# Editing a nanobody against a DUF5648 domain-containing protein

Our target is a DUF5648 domain-containing protein from Hypholoma sublateritium.

Target sequence: MSGLQSVPFLQLYNATEEDHFYTASQSEANDAINDHGYTAERSTCNIFTQQYAGTIPLYRLFNSVIVDHFYTTDTTQVSNAINDHQYSLEGISGYVYADASYSGSQPFYRMYSSAATDHYYTSDPTDRAIAINSDGYQDEGITAYVPPATASN

Starting nanobody, numbered sequentially along the chain: QVQLVESGGGLVQPGGSLRLSCAASGFTDRNKPMSWVRQAPGEGFEWVSSILGPDLVFDGDSAKGRFTTSRDDAKNTLYLQMSNLQPEDTGVYYCATQGSNFRRGGYDSWGQGTQVTVSS

Predicted starting complex, target first:
Amino acid sequence: MSGLQSVPFLQLYNATEEDHFYTASQSEANDAINDHGYTAERSTCNIFTQQYAGTIPLYRLFNSVIVDHFYTTDTTQVSNAINDHQYSLEGISGYVYADASYSGSQPFYRMYSSAATDHYYTSDPTDRAIAINSDGYQDEGITAYVPPATASN
Amino acid sequence: QVQLVESGGGLVQPGGSLRLSCAASGFTDRNKPMSWVRQAPGEGFEWVSSILGPDLVFDGDSAKGRFTTSRDDAKNTLYLQMSNLQPEDTGVYYCATQGSNFRRGGYDSWGQGTQVTVSS
Repeated sequence: MSGLQSVPFLQLYNATEEDHFYTASQSEANDAINDHGYTAERSTCNIFTQQYAGTIPLYRLFNSVIVDHFYTTDTTQVSNAINDHQYSLEGISGYVYADASYSGSQPFYRMYSSAATDHYYTSDPTDRAIAINSDGYQDEGITAYVPPATASN
Repeated sequence: QVQLVESGGGLVQPGGSLRLSCAASGFTDRNKPMSWVRQAPGEGFEWVSSILGPDLVFDGDSAKGRFTTSRDDAKNTLYLQMSNLQPEDTGVYYCATQGSNFRRGGYDSWGQGTQVTVSS
């Protein structure tokens, strides 16, 4: 990870729609806050905005009926979400690692609440435990491996 | 604003082929997908395929093995090459651009559509 450039993967939440939204783009985050009812939350990881060796795209999808952002590196999941679950592909959120073989990377966990119709992602194991044990989320494993958050990024 | 115009539809026999075109004019964002979507009579919209960037294609179940999506950046045109068409492929085919996040259905611009009819 030394010499690679990463930025905060910004985390936002809309309590009315019960939707977590993640972006590396400050302009998208500002738009979400100013115009779409989102509030910034603590970011738990960074993400690469260009493809480095060993990295793969993290795709972003959106379902406008249930208001849910869904992130995956798995192209089969992309096609299935669009075909079977009314998601639309929004593009590449950034670049990530597929597995733990890269030094300094950390898991980016995925969880889902059917009650909230919301996918929730975090690299913070405390946040994950609260989501699963207290907030009604089901664990869906590790979506990707990501650079850690930096204090001064 | 993007304007989208589909063409190339028509009447074909089962097993036939068609090539649909979607001419885009105005500003397009190459970091956002373009998509083919179809609507059969009396049905909702069905996603057919999407392309992101120059050649990253995602196919719906109806397109796999039969349809090929491509784009010509110089002409700002999206293509759908359809082969082995069957009566269930009958419908209006639209191209659409990905809108800003939070848009209804995820698409912000739609063409007028082009009719494909596969006679049994």

Every structure and every effect on binding here is computed, and none has been tested at the bench.

## 1. N101H

We begin with N101H, and the resulting binder is predicted to hold the target about as tightly as the starting design. Asn101, in the binder's CDR3 loop, only grazes the target's Phe62 and Glu90. Histidine brings a ring, which settles against the target's Phe21, Glu28 and Glu90. So we have closer contact with no evident benefit, and the starting sequence remains our working design.

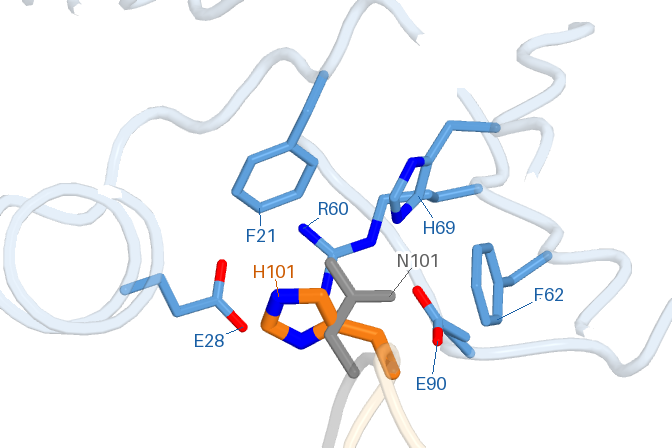
N101H, with the old side chain in gray, the new one in orange, and target residues including Phe21, Glu28 and Glu90 in blue. The close-ups each come from a single predicted structure, whose polar contacts are dashed; some don't hold up in repeat predictions, and the text doesn't count them.

## 2. L52M/F58W

L52M/F58W appears, in the model, to impair binding. Both positions are in CDR2. Leu52 rests on the target's Gly91 and Ile92, and Phe58 on a largely hydrophobic target patch of Tyr59, Thr75, Val78 and Leu89. Methionine is longer and more flexible than leucine, and tryptophan is bulkier than phenylalanine, so either could disturb the fit. The variant cannot be placed reliably on the target, and we cannot say which edit is responsible.

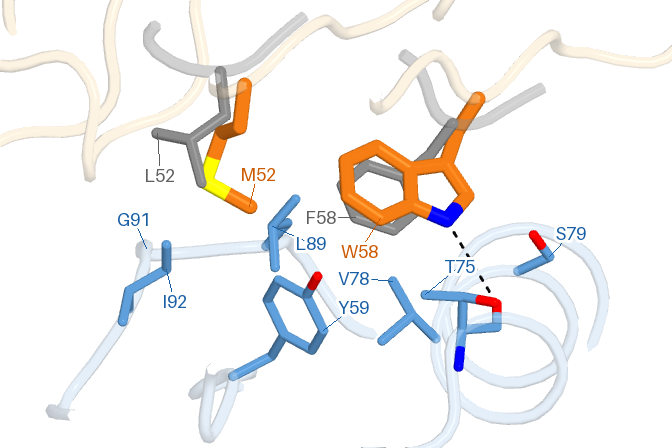
L52M/F58W, with target residues including Tyr59, Val78, Leu89 and Ile92.

## 3. N101P

As for N101P, predicted binding is essentially unaffected. Where the binder's asparagine brushes the target's Phe62 and Glu90, proline brushes those along with Glu28, Arg60 and His69, all lightly. Proline restricts the backbone and has no amide hydrogen to donate. Since both it and histidine are tolerated, the asparagine side chain probably contributes little here. We leave the working design as it is.

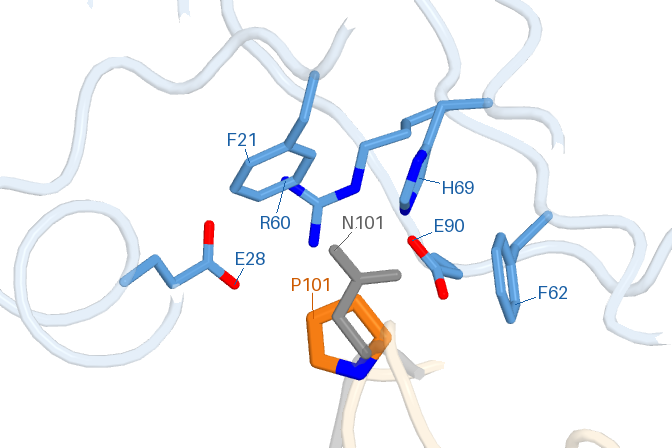
N101P, with target residues including Glu28, Arg60, Phe62 and Glu90.

## 4. F102Q

Now we evaluate F102Q, and the result is a looser predicted binder than the working design. Phe102 reaches from CDR3 into a pocket formed by the target's Phe21, Ala32, His36, Tyr38 and His69. Notice how rich in rings that lining is. A flexible, polar glutamine is likely a poor substitute for a phenyl ring there, and with it no dependable bound arrangement emerges.

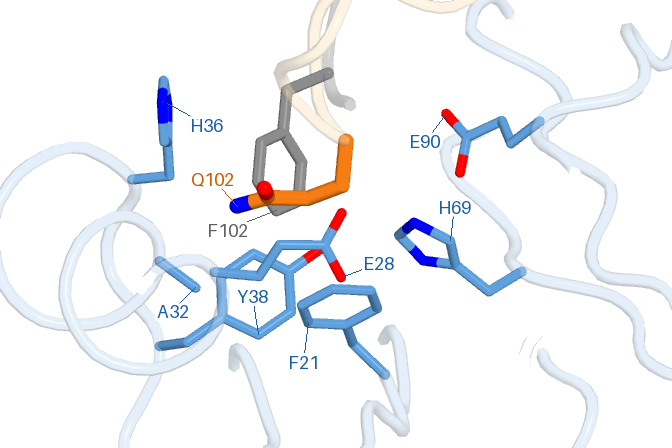
F102Q, with target residues including Phe21, Ala32, His36 and Tyr38.

## 5. P33S

P33S appears to weaken the computed binding. Pro33, in CDR1, lies against the target's Leu89 and Glu90, which belong to a strand. Proline offers a compact nonpolar surface and stiffens its own loop. Serine gives up both properties, and either loss could matter, but the variant's position on the target is too uncertain to tell us more.

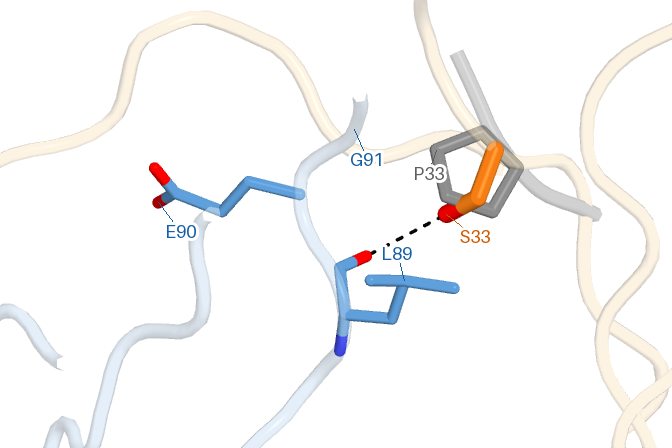
P33S, with the target's Leu89, Glu90 and Gly91.

## 6. F58Y

With F58Y, predicted binding suffers. All we add is a hydroxyl, on the binder ring that sits among the target's Tyr59, Thr75, Val78 and Leu89. A hydroxyl needs room and, once removed from water, a hydrogen-bond partner. This patch may offer neither, though without a trustworthy structure for the variant that remains an inference.

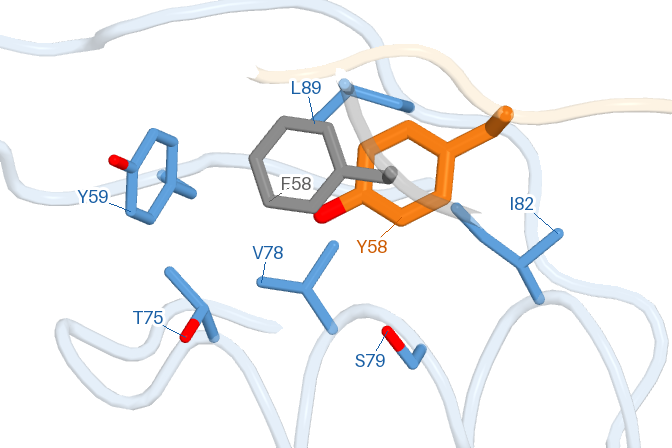
F58Y, with target residues including Tyr59, Thr75, Val78 and Leu89.

## 7. F58W/Y107W

This step evaluates F58W/Y107W, and the binder is predicted to be about as tight as the working design. Trp58 keeps the target's Leu89 but trades Tyr59, Thr75 and Val78 for Ile82. Position 107, in CDR3, makes no lasting target contact with either side chain.

Elsewhere, the binder's Asn31 settles against the target's Ile92, forms a backbone-to-backbone hydrogen bond with it, and bonds to the target's Tyr95. Meanwhile the binder's Pro33 leaves the target's Leu89, and framework Trp47 leaves the target's Ile82 and Asn83. Gains and losses may cancel. Tryptophan can evidently fit at 58 in this pairing, which casts some suspicion on L52M in step 2. Neither edit is carried forward.

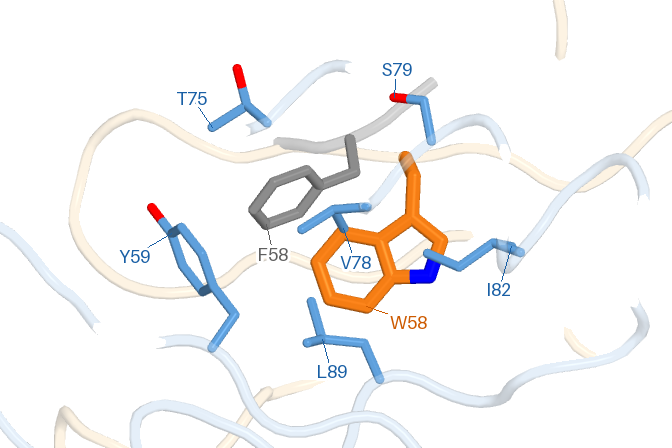
F58W, with target residues including Tyr59, Val78, Ile82 and Leu89.

## 8. P33G/N101I

P33G/N101I is expected to impair binding. Glycine removes the binder's proline ring from the target's Leu89 and Glu90, while isoleucine puts a branched hydrocarbon where Asn101 skims the target's Phe62 and Glu90. We get no reliable view of the new contacts. The earlier single edits make position 33 the likelier culprit, although isoleucine at 101 is untested alone.

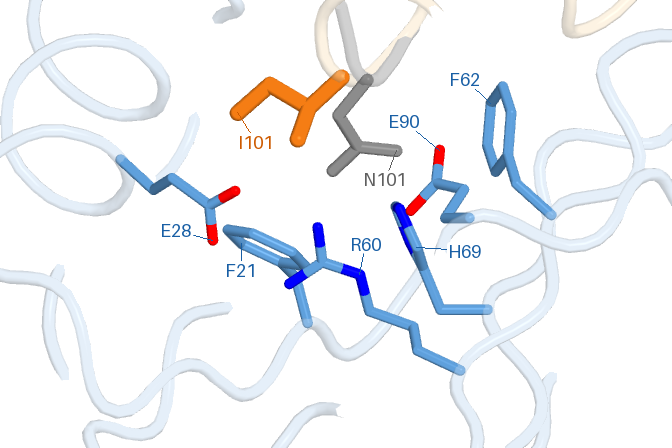
N101I, with target residues including Phe21, Phe62 and Glu90.

## 9. P33L/F102S

Turning to P33L/F102S, modelled binding suffers. Leucine keeps a nonpolar group at the position facing the target's Leu89, but it is larger than proline and lacks its rigidity. Serine is far too small to fill the target pocket around Phe21 and Tyr38. No convincing complex forms in the model. Losing the Phe102 ring could be enough, so we learn little about leucine itself.

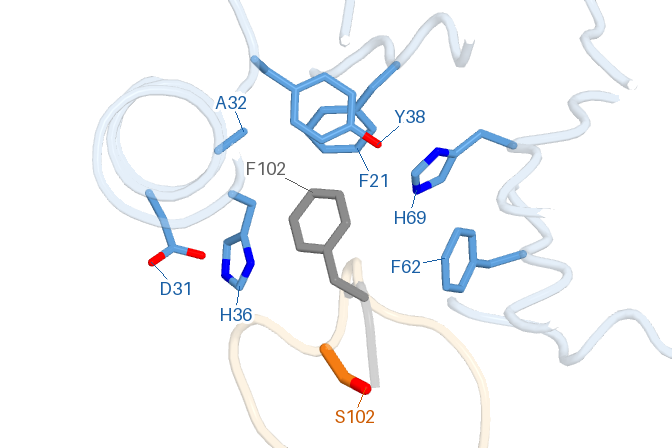
F102S, with the variant laid onto the earlier design's pose beside target residues including Phe21, His36 and Tyr38.

## 10. N31F/F58T

Here the pair is N31F/F58T, and we get a looser predicted binder than the working design. In CDR1, Asn31 only just reaches the target's Glu90 and Gly91, and phenylalanine replaces its small amide with a bulky ring. In CDR2, threonine probably cannot span the target patch from Tyr59 to Leu89 as Phe58 does. The new contacts are unresolved, and either edit could be costly.

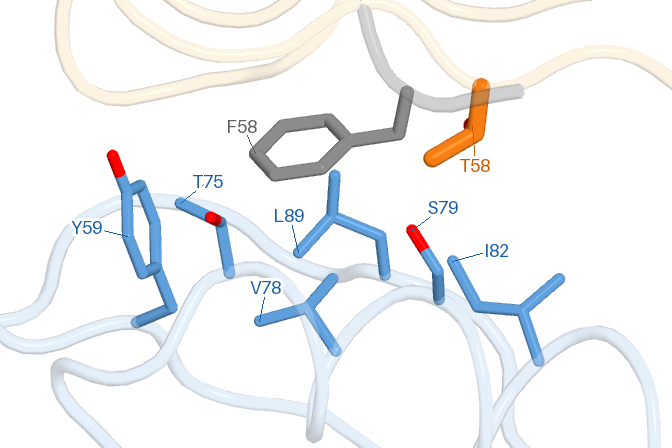
F58T, with target residues including Tyr59, Thr75, Val78 and Leu89.

## 11. N101D/F102H

N101D/F102H appears, by prediction, to impair binding. Aspartate brings a negative charge close to the target's Glu90, where it could be repelled. Histidine keeps a ring for the target pocket at Phe21 and Tyr38, but a smaller, more polar one than Phe102 provides. Both explanations are plausible, and the variant has no well-defined placement to help us choose. Our working design is still the starting sequence.

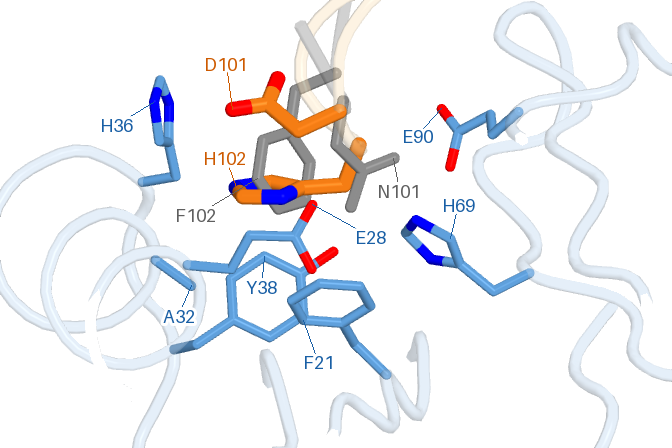
N101D/F102H, with target residues including Phe21, Glu28, Tyr38 and Glu90.

## 12. D59N/Q98K

On the matter of D59N/Q98K, predicted binding improves greatly. In CDR2, Asp59 has only glancing contact with the target's Ser79, whereas Asn59 makes a backbone hydrogen bond with the target's Asn83. In CDR3, Gln98 lies against the target's Leu89, whereas Lys98 lies against its Glu90. One edit removes a negative charge and the other adds a positive one, which plausibly suits a target face rich in acidic residues.

The binder's Asn31 also gains the contacts with the target's Ile92 and Tyr95 that we saw in step 7. In exchange, the binder's Trp47 and Phe102 lose touch with the target's Asn83 and His69, respectively, and its Gly105 loses a backbone hydrogen bond to the target's Ser64. We cannot divide the credit between the edits, and both enter the working design.

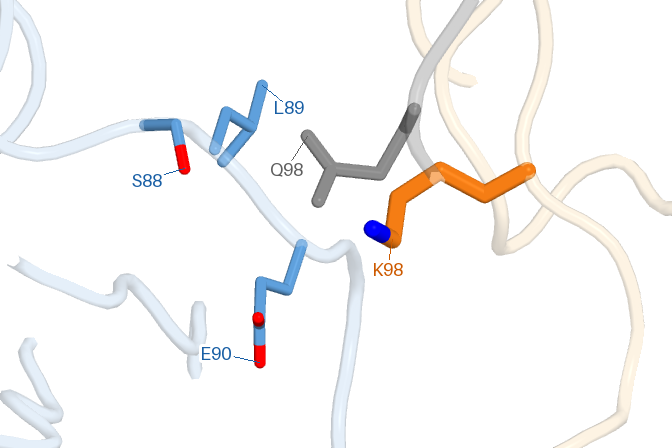
Q98K, with the target's Ser88, Leu89 and Glu90.

## 13. K98P/R104H

Next we evaluate K98P/R104H, and the binder is predicted to be far looser than the new working design. Lys98 leans on the target's Glu90, while proline merely brushes its Leu89. Arg104, also in CDR3, forms a salt bridge with the target's Glu17, hydrogen-bonds to its Tyr38, and lies against its Tyr38, Phe62 and His69. Histidine, shorter and mostly neutral, sustains none of this. The hydrogen bonds from binder Asn31 to target Tyr95 and from binder Asn59 to target Asn83 go too. Removing positive charges beside glutamates is a likely cost, though neither edit is isolated.

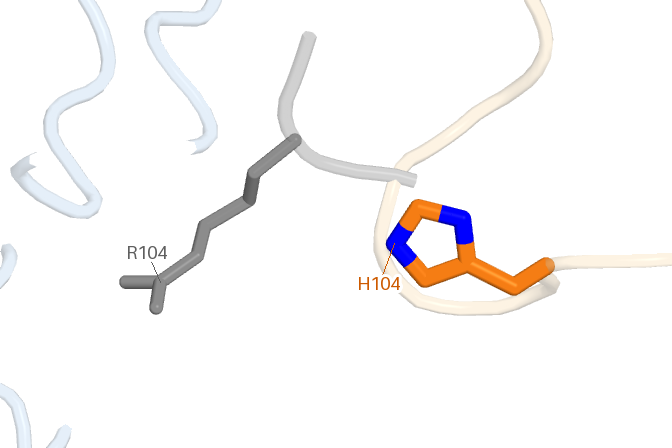
R104H, with the old binder laid onto the new pose and no target residue close enough to draw.

## 14. T28I

T28I appears to improve the modelled binding. Position 28 is in CDR1, and neither threonine nor isoleucine stays in contact with the target. The one change we see is that the binder's Leu52 no longer rests on the target's Gly91. Swapping a hydroxyl for hydrocarbon might influence the loop's shape, but the contacts do not explain the gain. Ile28 joins Asn59 and Lys98 in the working design.

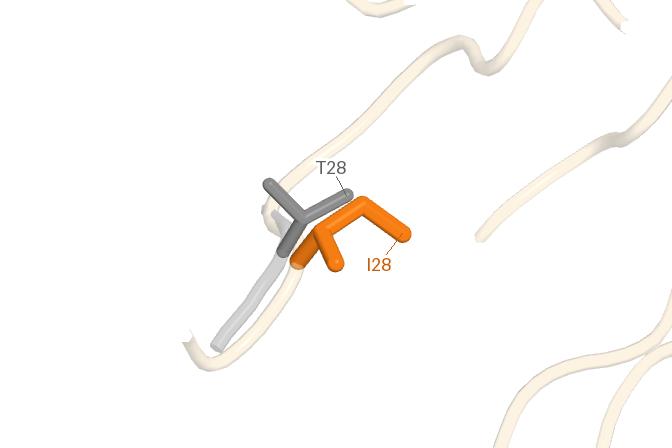
T28I, with no target residue near enough to be shown.

## 15. N59S

With N59S, predicted binding is about the same. The binder's Ser59 makes a backbone hydrogen bond with the target's Asn83, just as Asn59 does. A bond involving the backbone can be fairly indifferent to the side chain, which may be why both of these small, neutral, polar residues serve. We keep asparagine.

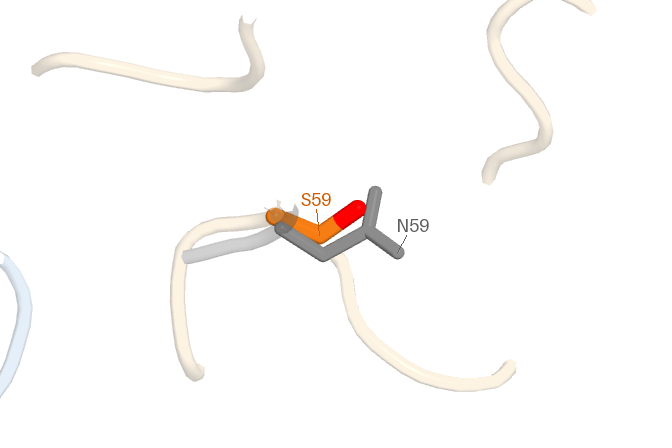
N59S, with no target residue within drawing distance.

## 16. F102W

The edit now is F102W, and it gives a far looser predicted binder than the working design. By this point the binder's Phe102 touches the target's Phe21, Glu28, Asp31, Ala32, His36 and Tyr38, with a backbone hydrogen bond to Asp31. Tryptophan keeps most of that pocket and adds His69, but loses Asp31.

Now look at the binder's other residues. Arg104 loses its salt bridge to the target's Glu17 and its hydrogen bond to Tyr38, and Asn31 loses its bond to the target's Tyr95. A new salt bridge from Lys98 to the target's Glu90 does not make up the difference. The larger ring seems to fit only by displacing other parts of the binder.

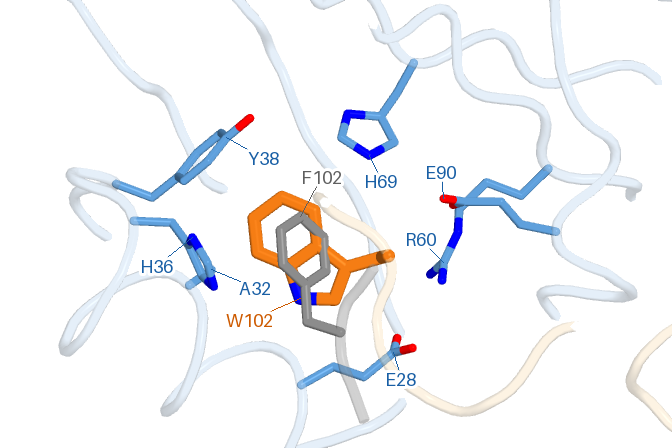
F102W, with the old binder laid onto the new pose and target residues including Glu28, His36, Tyr38 and His69.

## 17. K98R/N101H

K98R/N101H is predicted to impair binding severely. In the working design, Lys98 lies against the target's Glu90, and Asn101 grazes the target's Asp31. The variant cannot be positioned with any certainty. Arginine preserves the charge but has a broader tip, which may fit poorly. You may recall that N101H is harmless in step 1, but the loop's contacts have since shifted, so we cannot blame arginine alone.

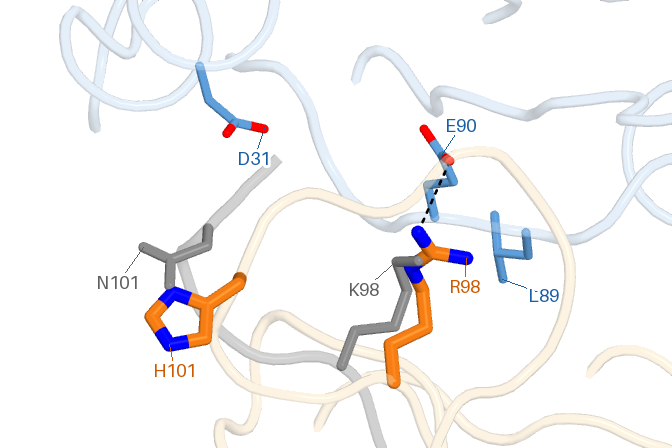
K98R/N101H, with the target's Asp31, Leu89 and Glu90.

## 18. N59F/G105K

As for N59F/G105K, computed binding suffers badly. The binder's Asn59 and Gly105 make backbone hydrogen bonds with the target's Asn83 and Glu90, respectively. Phenylalanine adds bulk near a target helix, and lysine may deny CDR3 a shape or a close approach that glycine allows. With no credible complex to inspect, we cannot separate these effects, but an added positive charge evidently guarantees nothing. Neither edit is kept.

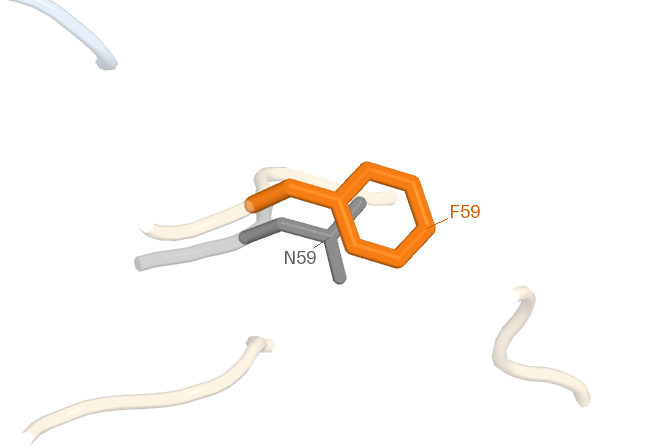
N59F, with no target residue close enough to appear.

## What this target wants from a binder

The best design carries T28I/D59N/Q98K. It is predicted to bind far better than the start, and its interface is modelled with confidence.

Final sequence: QVQLVESGGGLVQPGGSLRLSCAASGFIDRNKPMSWVRQAPGEGFEWVSSILGPDLVFNGDSAKGRFTTSRDDAKNTLYLQMSNLQPEDTGVYYCATKGSNFRRGGYDSWGQGTQVTVSS

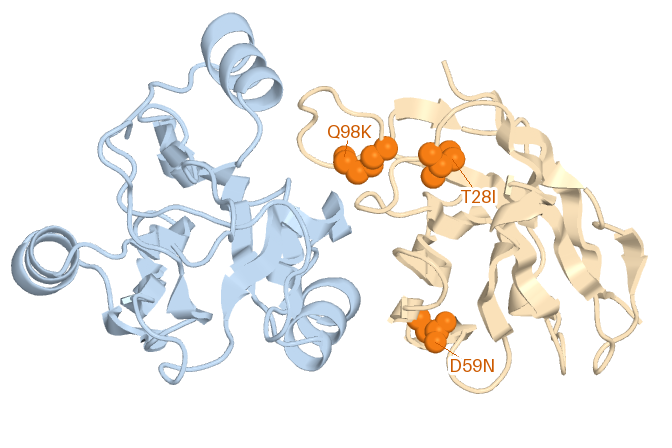
The whole final complex, with the target in pale blue, the binder in pale orange, and side chains that differ from the start as orange spheres.

In CDR3, the predictions favor phenylalanine at 102, in the target pocket around Phe21, His36 and Tyr38. Polar glutamine and larger tryptophan each fare worse as single edits. They also favor Arg104 beside the target's Glu17, and Lys98 and Gly105 beside its Glu90, although that evidence comes from contacts and paired edits.

Around the target's Tyr59 and Leu89, they favor closely fitting nonpolar side chains: the binder's Pro33, Leu52, Leu56 and Phe58, with Trp47 on the target's Ile82. Hydrogen bonds complete the modelled interface, from the binder's Asn31 to the target's Ile92 and Tyr95, and from binder positions 59 and 61 to the target's Asn83. A small neutral residue suits 59, and isoleucine is preferred to threonine at 28 for reasons the contacts leave open.

What should we avoid? The predictions argue against replacing the binder's Pro33, adding a hydroxyl to Phe58, changing the ring at 102, or stripping the positive charges from CDR3. They favor a binder that answers this target's acidic residues with well-placed basic ones while preserving the fit of its rings.